The target is a HutD family protein from Kineosporia.

Target sequence: MRLLDPATVTPVPWRNRAGLTRELWNEGPVRISLADLTADAPFSELPGIDRLFVLLSGSITLDGQALEPGGQMRFGGERPVTAVVHRPGRALNLMIHRGHGSGDITISEKAPAEADFVVVLGENRFAGIRLTPANR

Starting binder, a nanobody numbered sequentially along its chain: QVQLVESGGGLVQAGGSLRLSCGASGTISDAFFLGWYRQASGKQRELVASIMRFLPPYYADSVKGRFTISRDNAKNTVYLQMNSLKPEDTAVYYCKAIVYVSGIKYDYWGQGTQVTVSS

Modelled complex:
């Protein structure tokens, strides 16, 4: 089980100051981050990257789609996406180079044994991240 | 605890080939991530190729089709086969491993090996 603990990661403010990011993993074709969302902002464009965004707390509209905690959105990183923040919150981001695979995120009260990564969210909450390799 | 040692660097003419080896003391068969990075003079270190558990090998666009990463678990070694070398491939090449022990992440780097490609 590979634990990612945001509490051990120093957050980095966004240049526009609309949020903070904790980079939990950034190796090879995979990047995982935890973002604090405090104000409306565009997301960085990441050409060639497939993204999965999971809202953990707060309330936002992401490119016209309303999300509440547990809500998810998948999009290509080259898509210009803007967040509208109704209530500040936290989100988990999974970014994978297109063609290398896909990922799924499941929130649970127990650390999932079969996940590739487990993010410690606090208060008996965990995010299990499962990677599926790309095949032909 | 793992120590990584790169070898196989050297001077080669453009169009030639080299094979880099990264031998490990201690097991890397359970490594979640194995990678080759390079750093040209005055530039930032960049990922060249990697093997991440459960995913296909990754290659930087600048080396795709010319370089191949592989591993030999019996020899506890990671390789980088570099073909069709260009002067732009001149750099110090570093091996990296990421291992999890009881849920804790450990990063290991080699000392680097110089590759010089002459025109």
């Amino acid at each position: 089980m590979r634990l990612l603990d945001p509490a051990t990661v120093t957050p980095v403010p966004w240049r526009n100051r609309a949020g903070l990011t904790r980079e939990l993993w950034n190796e090879g074709p995979v990047r995982i981050s935890l973002a604090d969302l405090t104000a409306d902002a565009p997301f960085s464009e990441l050409p060639g990257i497939d993204r999965l965004f999971v809202l953990l707390s707060g309330s936002i509209t992401l490119d016209g789609q309303a999300l509440e905690p547990g809500g998810q959105m998948r999009f290509g990183g080259e898509r210009p996406v803007t967040a509208v923040v109704h209530r500040p919150g936290r989100a988990l981001n999974l970014m994978i180079h297109r063609g290398h695979g896909s990922g799924d995120i499941t929130i649970s009260e127990k650390a999932p044994a079969e996940a590739d990564f487990v993010v410690v969210l606090g208060e008996n909450r965990f995010a299990g991240i499962r990677l599926t390799p790309a095949n032909r | 605890q793992v120590q990584l040692v790169e070898s196989g660097g050297g001077l080669v003419q453009a169009g030639g080939s080299l094979r880099l080896s990264c031998g490990a003391s201690g097991t890397i068969s359970d490594a979640f991530f194995l990678g080759w990075y390079r750093q040209a003079s005055g530039k930032q270190r960049e990922l060249v190729a990697s093997i991440m558990r459960f995913l296909p090998p990754y290659y930087a666009d600048s080396v795709k089709g010319r370089f191949t990463i592989s591993r030999d678990n019996a020899k506890n070694t990671v390789y980088l086969q570099m073909n069709s070398l260009k002067p732009e491939d001149t750099a110090v090449y570093y091996c990296k491993a990421i291992v999890y022990v009881s849920g804790i992440k450990y990063d290991y780097w080699g000392q680097g090996t110089q590759v010089t490609v002459s025109s």

All structures and binding effects here are computed predictions, not experimental measurements.

## Mutant 1: L55I

Problem: The binder's Leu55, in CDR2, rests against the target's Leu131 and Pro133. Is predicted binding preserved, improved, or reduced following L55I?

Solution: Greatly reduced, so the starting design remains the running best. No reliable pose emerges. Isoleucine branches closer to the backbone than leucine, which may not suit this loop.

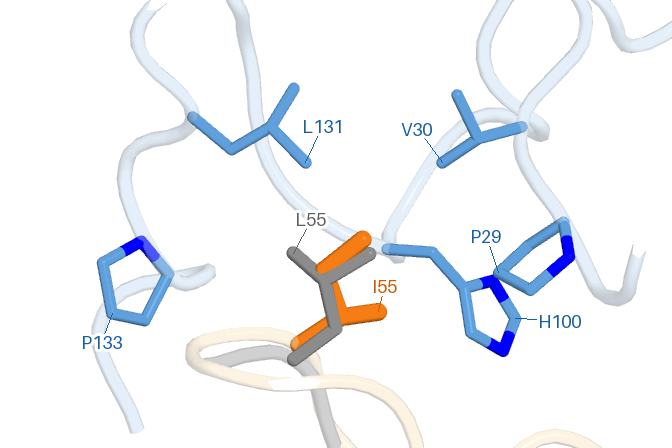
L55I near the target's Leu131 and Pro133, with the old side chain gray, the new one orange and target residues blue. Throughout, dashed lines are the polar contacts of just the one model drawn; only those that persist from model to model count as bonds in the text.

## Mutant 2: M52Y/Y58Q

Problem: In CDR2, Met52 contacts the target's Trp25, Val30 and Phe117, and Tyr58 its Pro29, His97 and His100. Would you expect M52Y/Y58Q to help the binder engage?

Solution: No, it should hinder engagement severely, and the pair is dropped. The binding pose is uncertain. Crowding at 52 or losing the ring at 58 could be responsible.

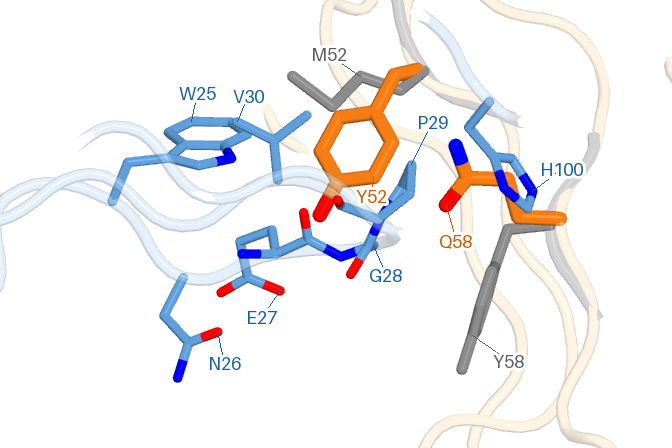
M52Y/Y58Q laid onto the earlier design's pose, near the target's Trp25, Pro29, Val30 and His100.

## Mutant 3: Y100G

Problem: Tyr100, in CDR3, lies against the target's Arg2 and Trp25. After Y100G, does the binder attach better than before?

Solution: No, it is predicted to attach far less well, with no dependable pose. Glycine probably both removes useful packing and loosens the loop. Tyrosine stays.

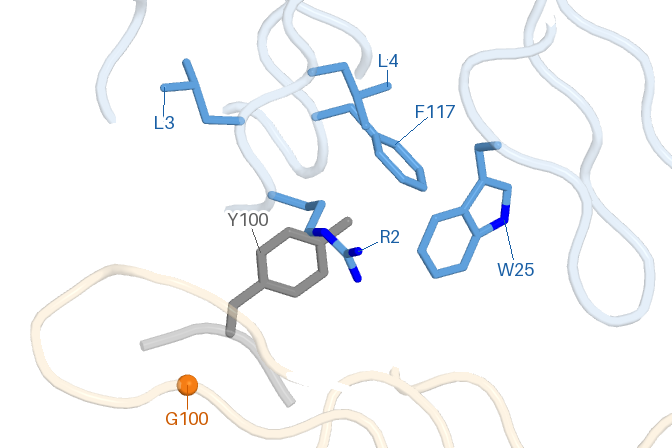
Y100G near the target's Arg2 and Trp25.

## Mutant 4: P57T/G103Y

Problem: The backbone of CDR2's Pro57 hydrogen-bonds to the target's His100, while CDR3's Gly103 grazes the target's Met1 and Leu3. What happens to binding in the P57T/G103Y mutant?

Solution: It likely goes down, and neither swap is kept. Tyr103 packs against the target's Leu3, but Thr57 only brushes its His100, which the binder's Pro56 no longer contacts. Proline and glycine both shape loops, so either swap could be costly.

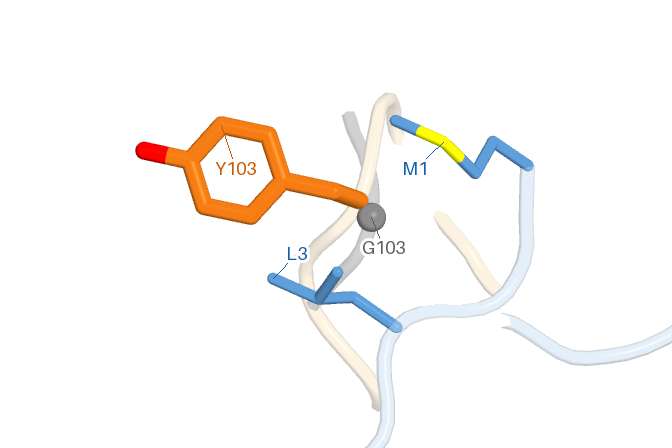
G103Y beside the target's Met1 and Leu3.

## Mutant 5: F32M

Problem: Phe32, in CDR1, sits against the target's Arg2, Trp25 and Phe117. Is F32M something I'd regret ordering, binding-wise?

Solution: No, it improves predicted binding and becomes the running best. Met32 keeps the same partners, while the binder loses Pro57's hydrogen bond and Tyr100's contact with the target's Trp25. The contacts do not explain the gain, though flexible methionine may fit more comfortably than a rigid ring.

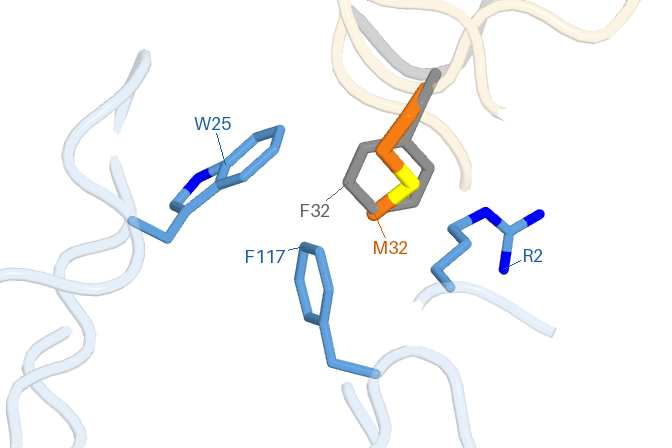
F32M among the target's Arg2, Trp25 and Phe117.

## Mutant 6: Y58R

Problem: The binder's Tyr58 now covers the target's Gly28, Pro29, His97 and His100. Does Y58R leave the target bound more firmly than the running best does?

Solution: No, far less firmly in the prediction, so it is discarded. Arg58 keeps those partners and adds a hydrogen bond to the target's His97, while the binder's Phe33 and Leu55 gain packing. The contacts leave the drop unexplained; perhaps this proline and histidine patch prefers a neutral ring to a positive charge.

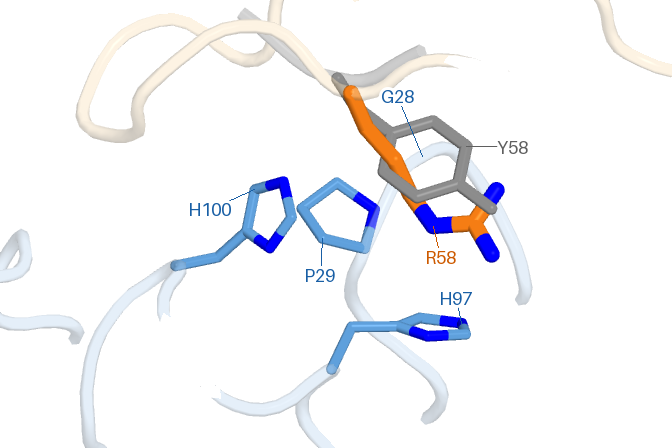
Y58R against the target's Gly28, Pro29, His97 and His100.

## Mutant 7: I98F

Problem: Ile98, in CDR3, leans on the target's Trp25 and Glu27. Is predicted binding preserved, improved, or reduced following I98F?

Solution: Sharply reduced, and isoleucine stays. No trustworthy pose is found, possibly because the larger ring has no room beside the target's Trp25.

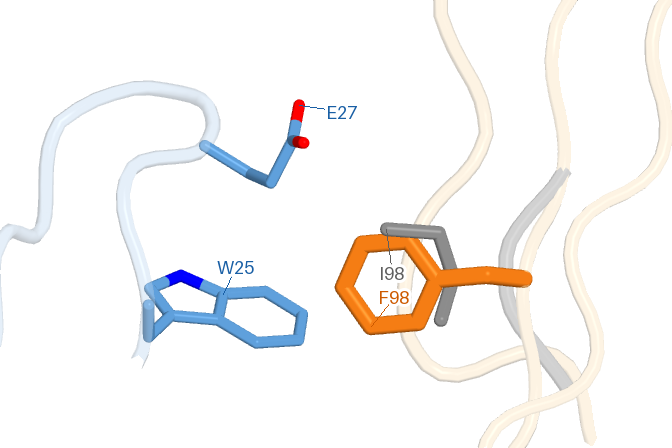
I98F laid onto the earlier design's pose, beside the target's Trp25 and Glu27.

## Mutant 8: Y100Q

Problem: In the running best, Tyr100 packs only against the target's Arg2. Would you expect Y100Q to help the binder engage?

Solution: No, it should hinder engagement badly, and it is set aside. The pose is again uncertain. Since glycine also fared poorly, the position may need a broad nonpolar face, which glutamine lacks.

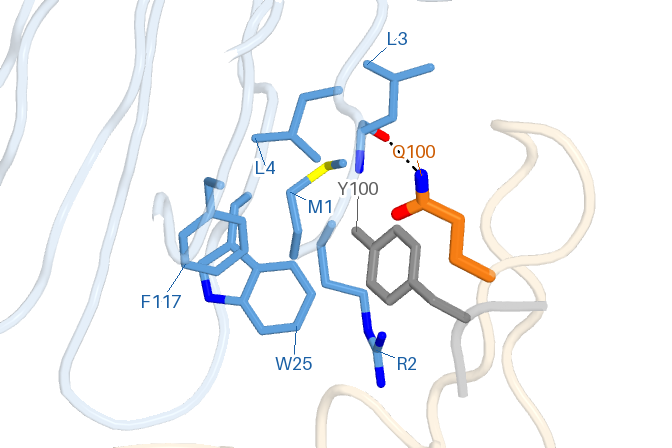
Y100Q near the target's Arg2, Leu4, Trp25 and Phe117.

## Mutant 9: Y100F

Problem: Y100F removes only the hydroxyl from that same ring beside the target's Arg2. Does the binder attach better than before?

Solution: Yes, it is predicted to attach better, and this becomes the running best. Phe100 contacts the target's Arg2, Leu4, Trp25 and Phe117. Without a polar tip that needs water or a hydrogen-bond partner, the ring can probably settle into this greasy patch.

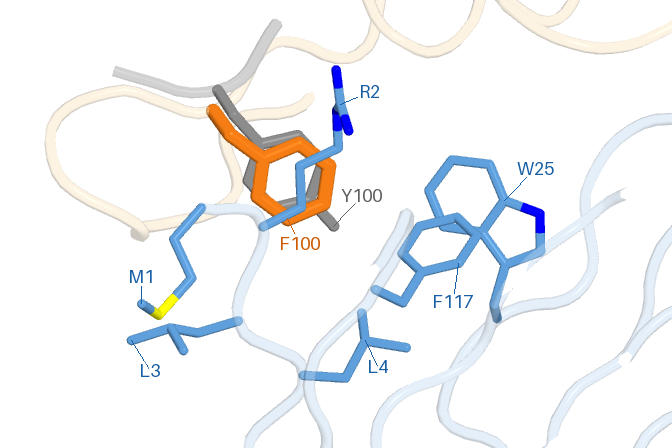
Y100F among the target's Arg2, Leu4, Trp25 and Phe117.

## Mutant 10: M52L/L55I

Problem: The binder's Met52 touches the target's Trp25, Val30 and Phe117, and Leu55 its Leu131. What happens to binding in the M52L/L55I mutant?

Solution: It likely goes down, so the pair is dropped. Leu52 keeps the target's Trp25 and Val30 but misses Phe117, and Ile55 trades the target's Leu131 for His100. L55I is the likelier cause, having fared poorly alone, but this mutant cannot separate the swaps.

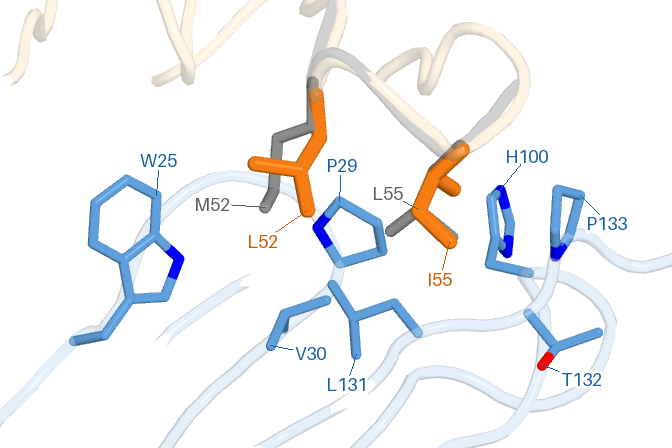
M52L/L55I near the target's Trp25, Val30, His100 and Leu131.

## Mutant 11: F54Y/K105E

Problem: Phe54, in CDR2, meets the target's Arg2 and Asp116, and Lys105, in CDR3, lies along its Trp25. Is F54Y/K105E something I'd regret ordering?

Solution: Probably; predicted binding gets much worse, and neither swap is kept. No convincing pose remains. The added hydroxyl may fit badly, or glutamate may be a poor partner for the tryptophan ring.

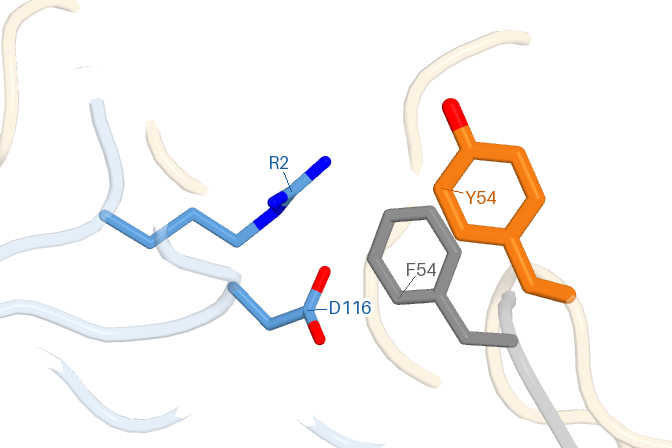
F54Y laid onto the earlier design's pose, near the target's Arg2 and Asp116.

## Mutant 12: F54N/Y58F

Problem: The binder's Phe54 still meets the target's Arg2 and Asp116, and Tyr58 its Gly28, Pro29, His97 and His100. Does F54N/Y58F leave the target bound more firmly than the running best does?

Solution: Yes, more firmly by prediction, and both swaps carry forward. Asn54 hydrogen-bonds to the target's Asp116, while Phe58 keeps tyrosine's partners. An amide plausibly suits the acid, and a plain ring may be easier to bury, but neither swap can be credited alone.

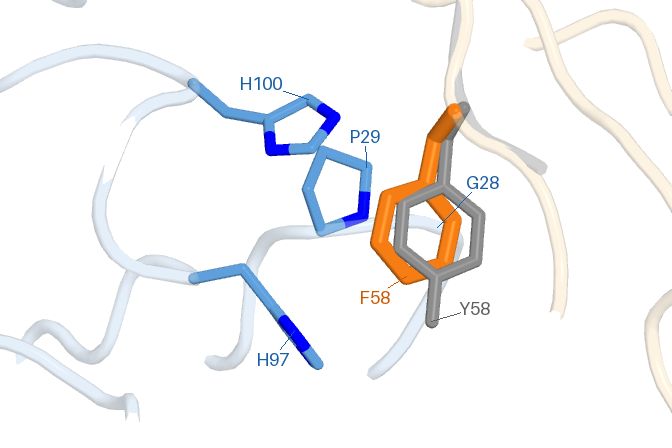
Y58F against the target's Gly28, Pro29, His97 and His100.

## Mutant 13: M52L/N54G

Problem: The binder's Met52 now contacts the target's Trp25, Pro29, Val30 and Phe117, and Asn54 bonds to its Asp116. Is predicted binding preserved, improved, or reduced following M52L/N54G?

Solution: Roughly preserved, and the running best stands. Leu52 loses only the target's Phe117, while Gly54 gives up the hydrogen bond and just grazes the target's Pro133. Unless the swaps offset each other, neither lost contact seems essential.

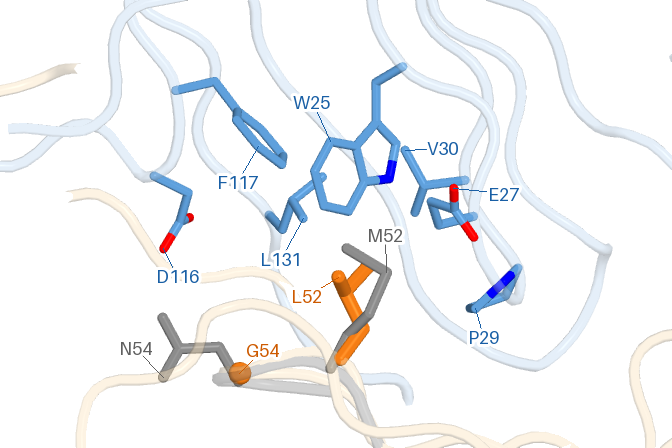
M52L/N54G near the target's Trp25, Val30, Asp116 and Phe117.

## Mutant 14: R53Q

Problem: Arg53, in CDR2, sits near the target's Arg2, another positive charge. Would you expect R53Q to help the binder engage?

Solution: No, predicted engagement seems unaffected, so arginine stays. Gln53 replaces the like-charge pairing with a hydrogen bond to the target's Arg2. Water may already soften the repulsion, leaving little to gain.

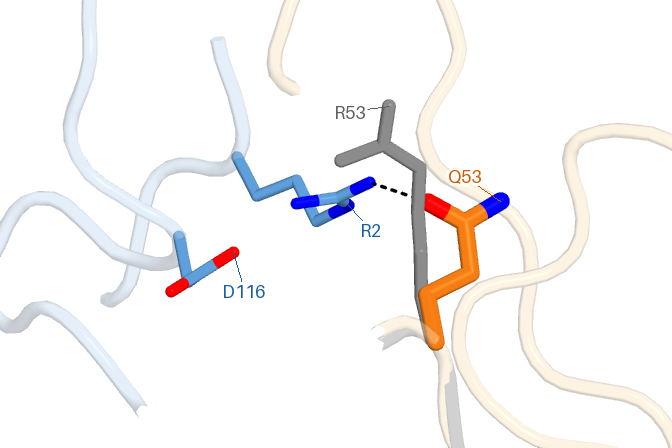
R53Q near the target's Arg2 and Asp116.

## Mutant 15: F58V/F100L

Problem: The binder's Phe58 covers the target's Gly28, Pro29, His97 and His100, and Phe100 its Arg2, Leu4, Trp25 and Phe117. After F58V/F100L, does the binder attach better?

Solution: No, it is predicted to attach much less well, and both rings stay. Val58 loses the target's Gly28 and His97, and Leu100 its Trp25. The binder's Gly103 shifts its backbone hydrogen bond from the target's Leu3 to Asp5, and Lys105 gains a salt bridge to the target's Glu27. Smaller side chains probably underfill one or both sites.

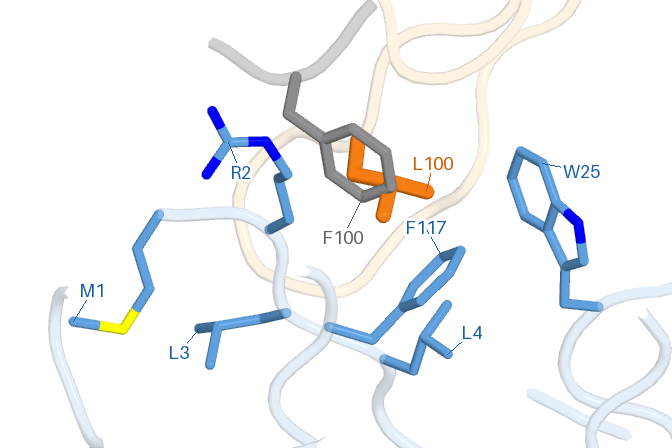
F100L among the target's Arg2, Leu4, Trp25 and Phe117.

## Mutant 16: K105V

Problem: The binder's Lys105 rests on the target's Trp25. What happens to binding in the K105V mutant?

Solution: It likely falls steeply, so lysine stays. Val105 makes no lasting target contact. The binder's Met52 and Phe100 both lose the target's Phe117, and Phe100 also loses its Leu4. Lysine's long chain may brace this region by reaching the tryptophan.

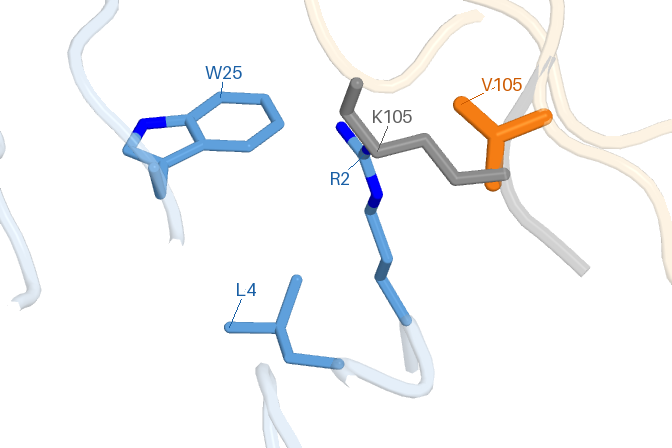
K105V near the target's Arg2, Leu4 and Trp25.

## What the predictions favor

The best design overall is mutant 12, carrying F32M/F54N/Y58F/Y100F. It has a confidently modelled interface and is predicted to bind far better than the start.

Final sequence: QVQLVESGGGLVQAGGSLRLSCGASGTISDAMFLGWYRQASGKQRELVASIMRNLPPFYADSVKGRFTISRDNAKNTVYLQMNSLKPEDTAVYYCKAIVFVSGIKYDYWGQGTQVTVSS

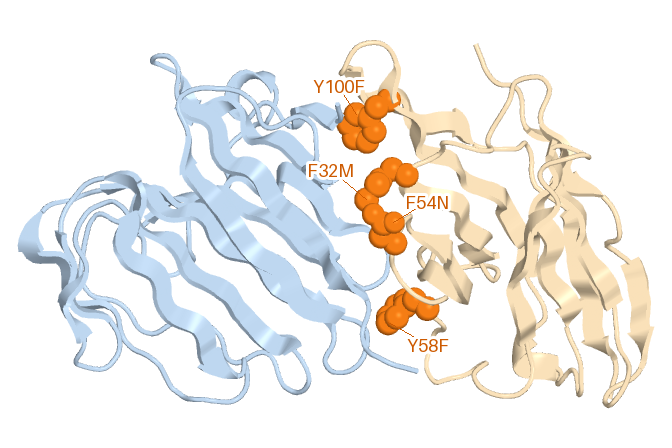
The final complex, with the target pale blue, the binder pale orange and side chains that differ from the start as orange spheres.

The predictions favor close, largely nonpolar packing around the target's Trp25 and Phe117. On the binder, that means methionine at 32, phenylalanine at 100, isoleucine at 98, long-reaching lysine at 105, and methionine or perhaps leucine at 52. The target's Pro29, His97 and His100 appear to want an aromatic ring at binder position 58, and its Leu131 a leucine at 55.

The binder's Phe33, Tyr37 and Lys96 meet the target's Glu27 through packing, a hydrogen bond and a salt bridge, respectively, though none was varied. Positions 53 and 54 look more forgiving, accepting glutamine and, alongside M52L, glycine.

Avoid glycine or glutamine at 100, a bulky ring at 98, arginine at 58, isoleucine at 55, valine at 105, and shrinking the rings at 58 and 100 together. An added hydrogen bond does not by itself mean better predicted binding to this target.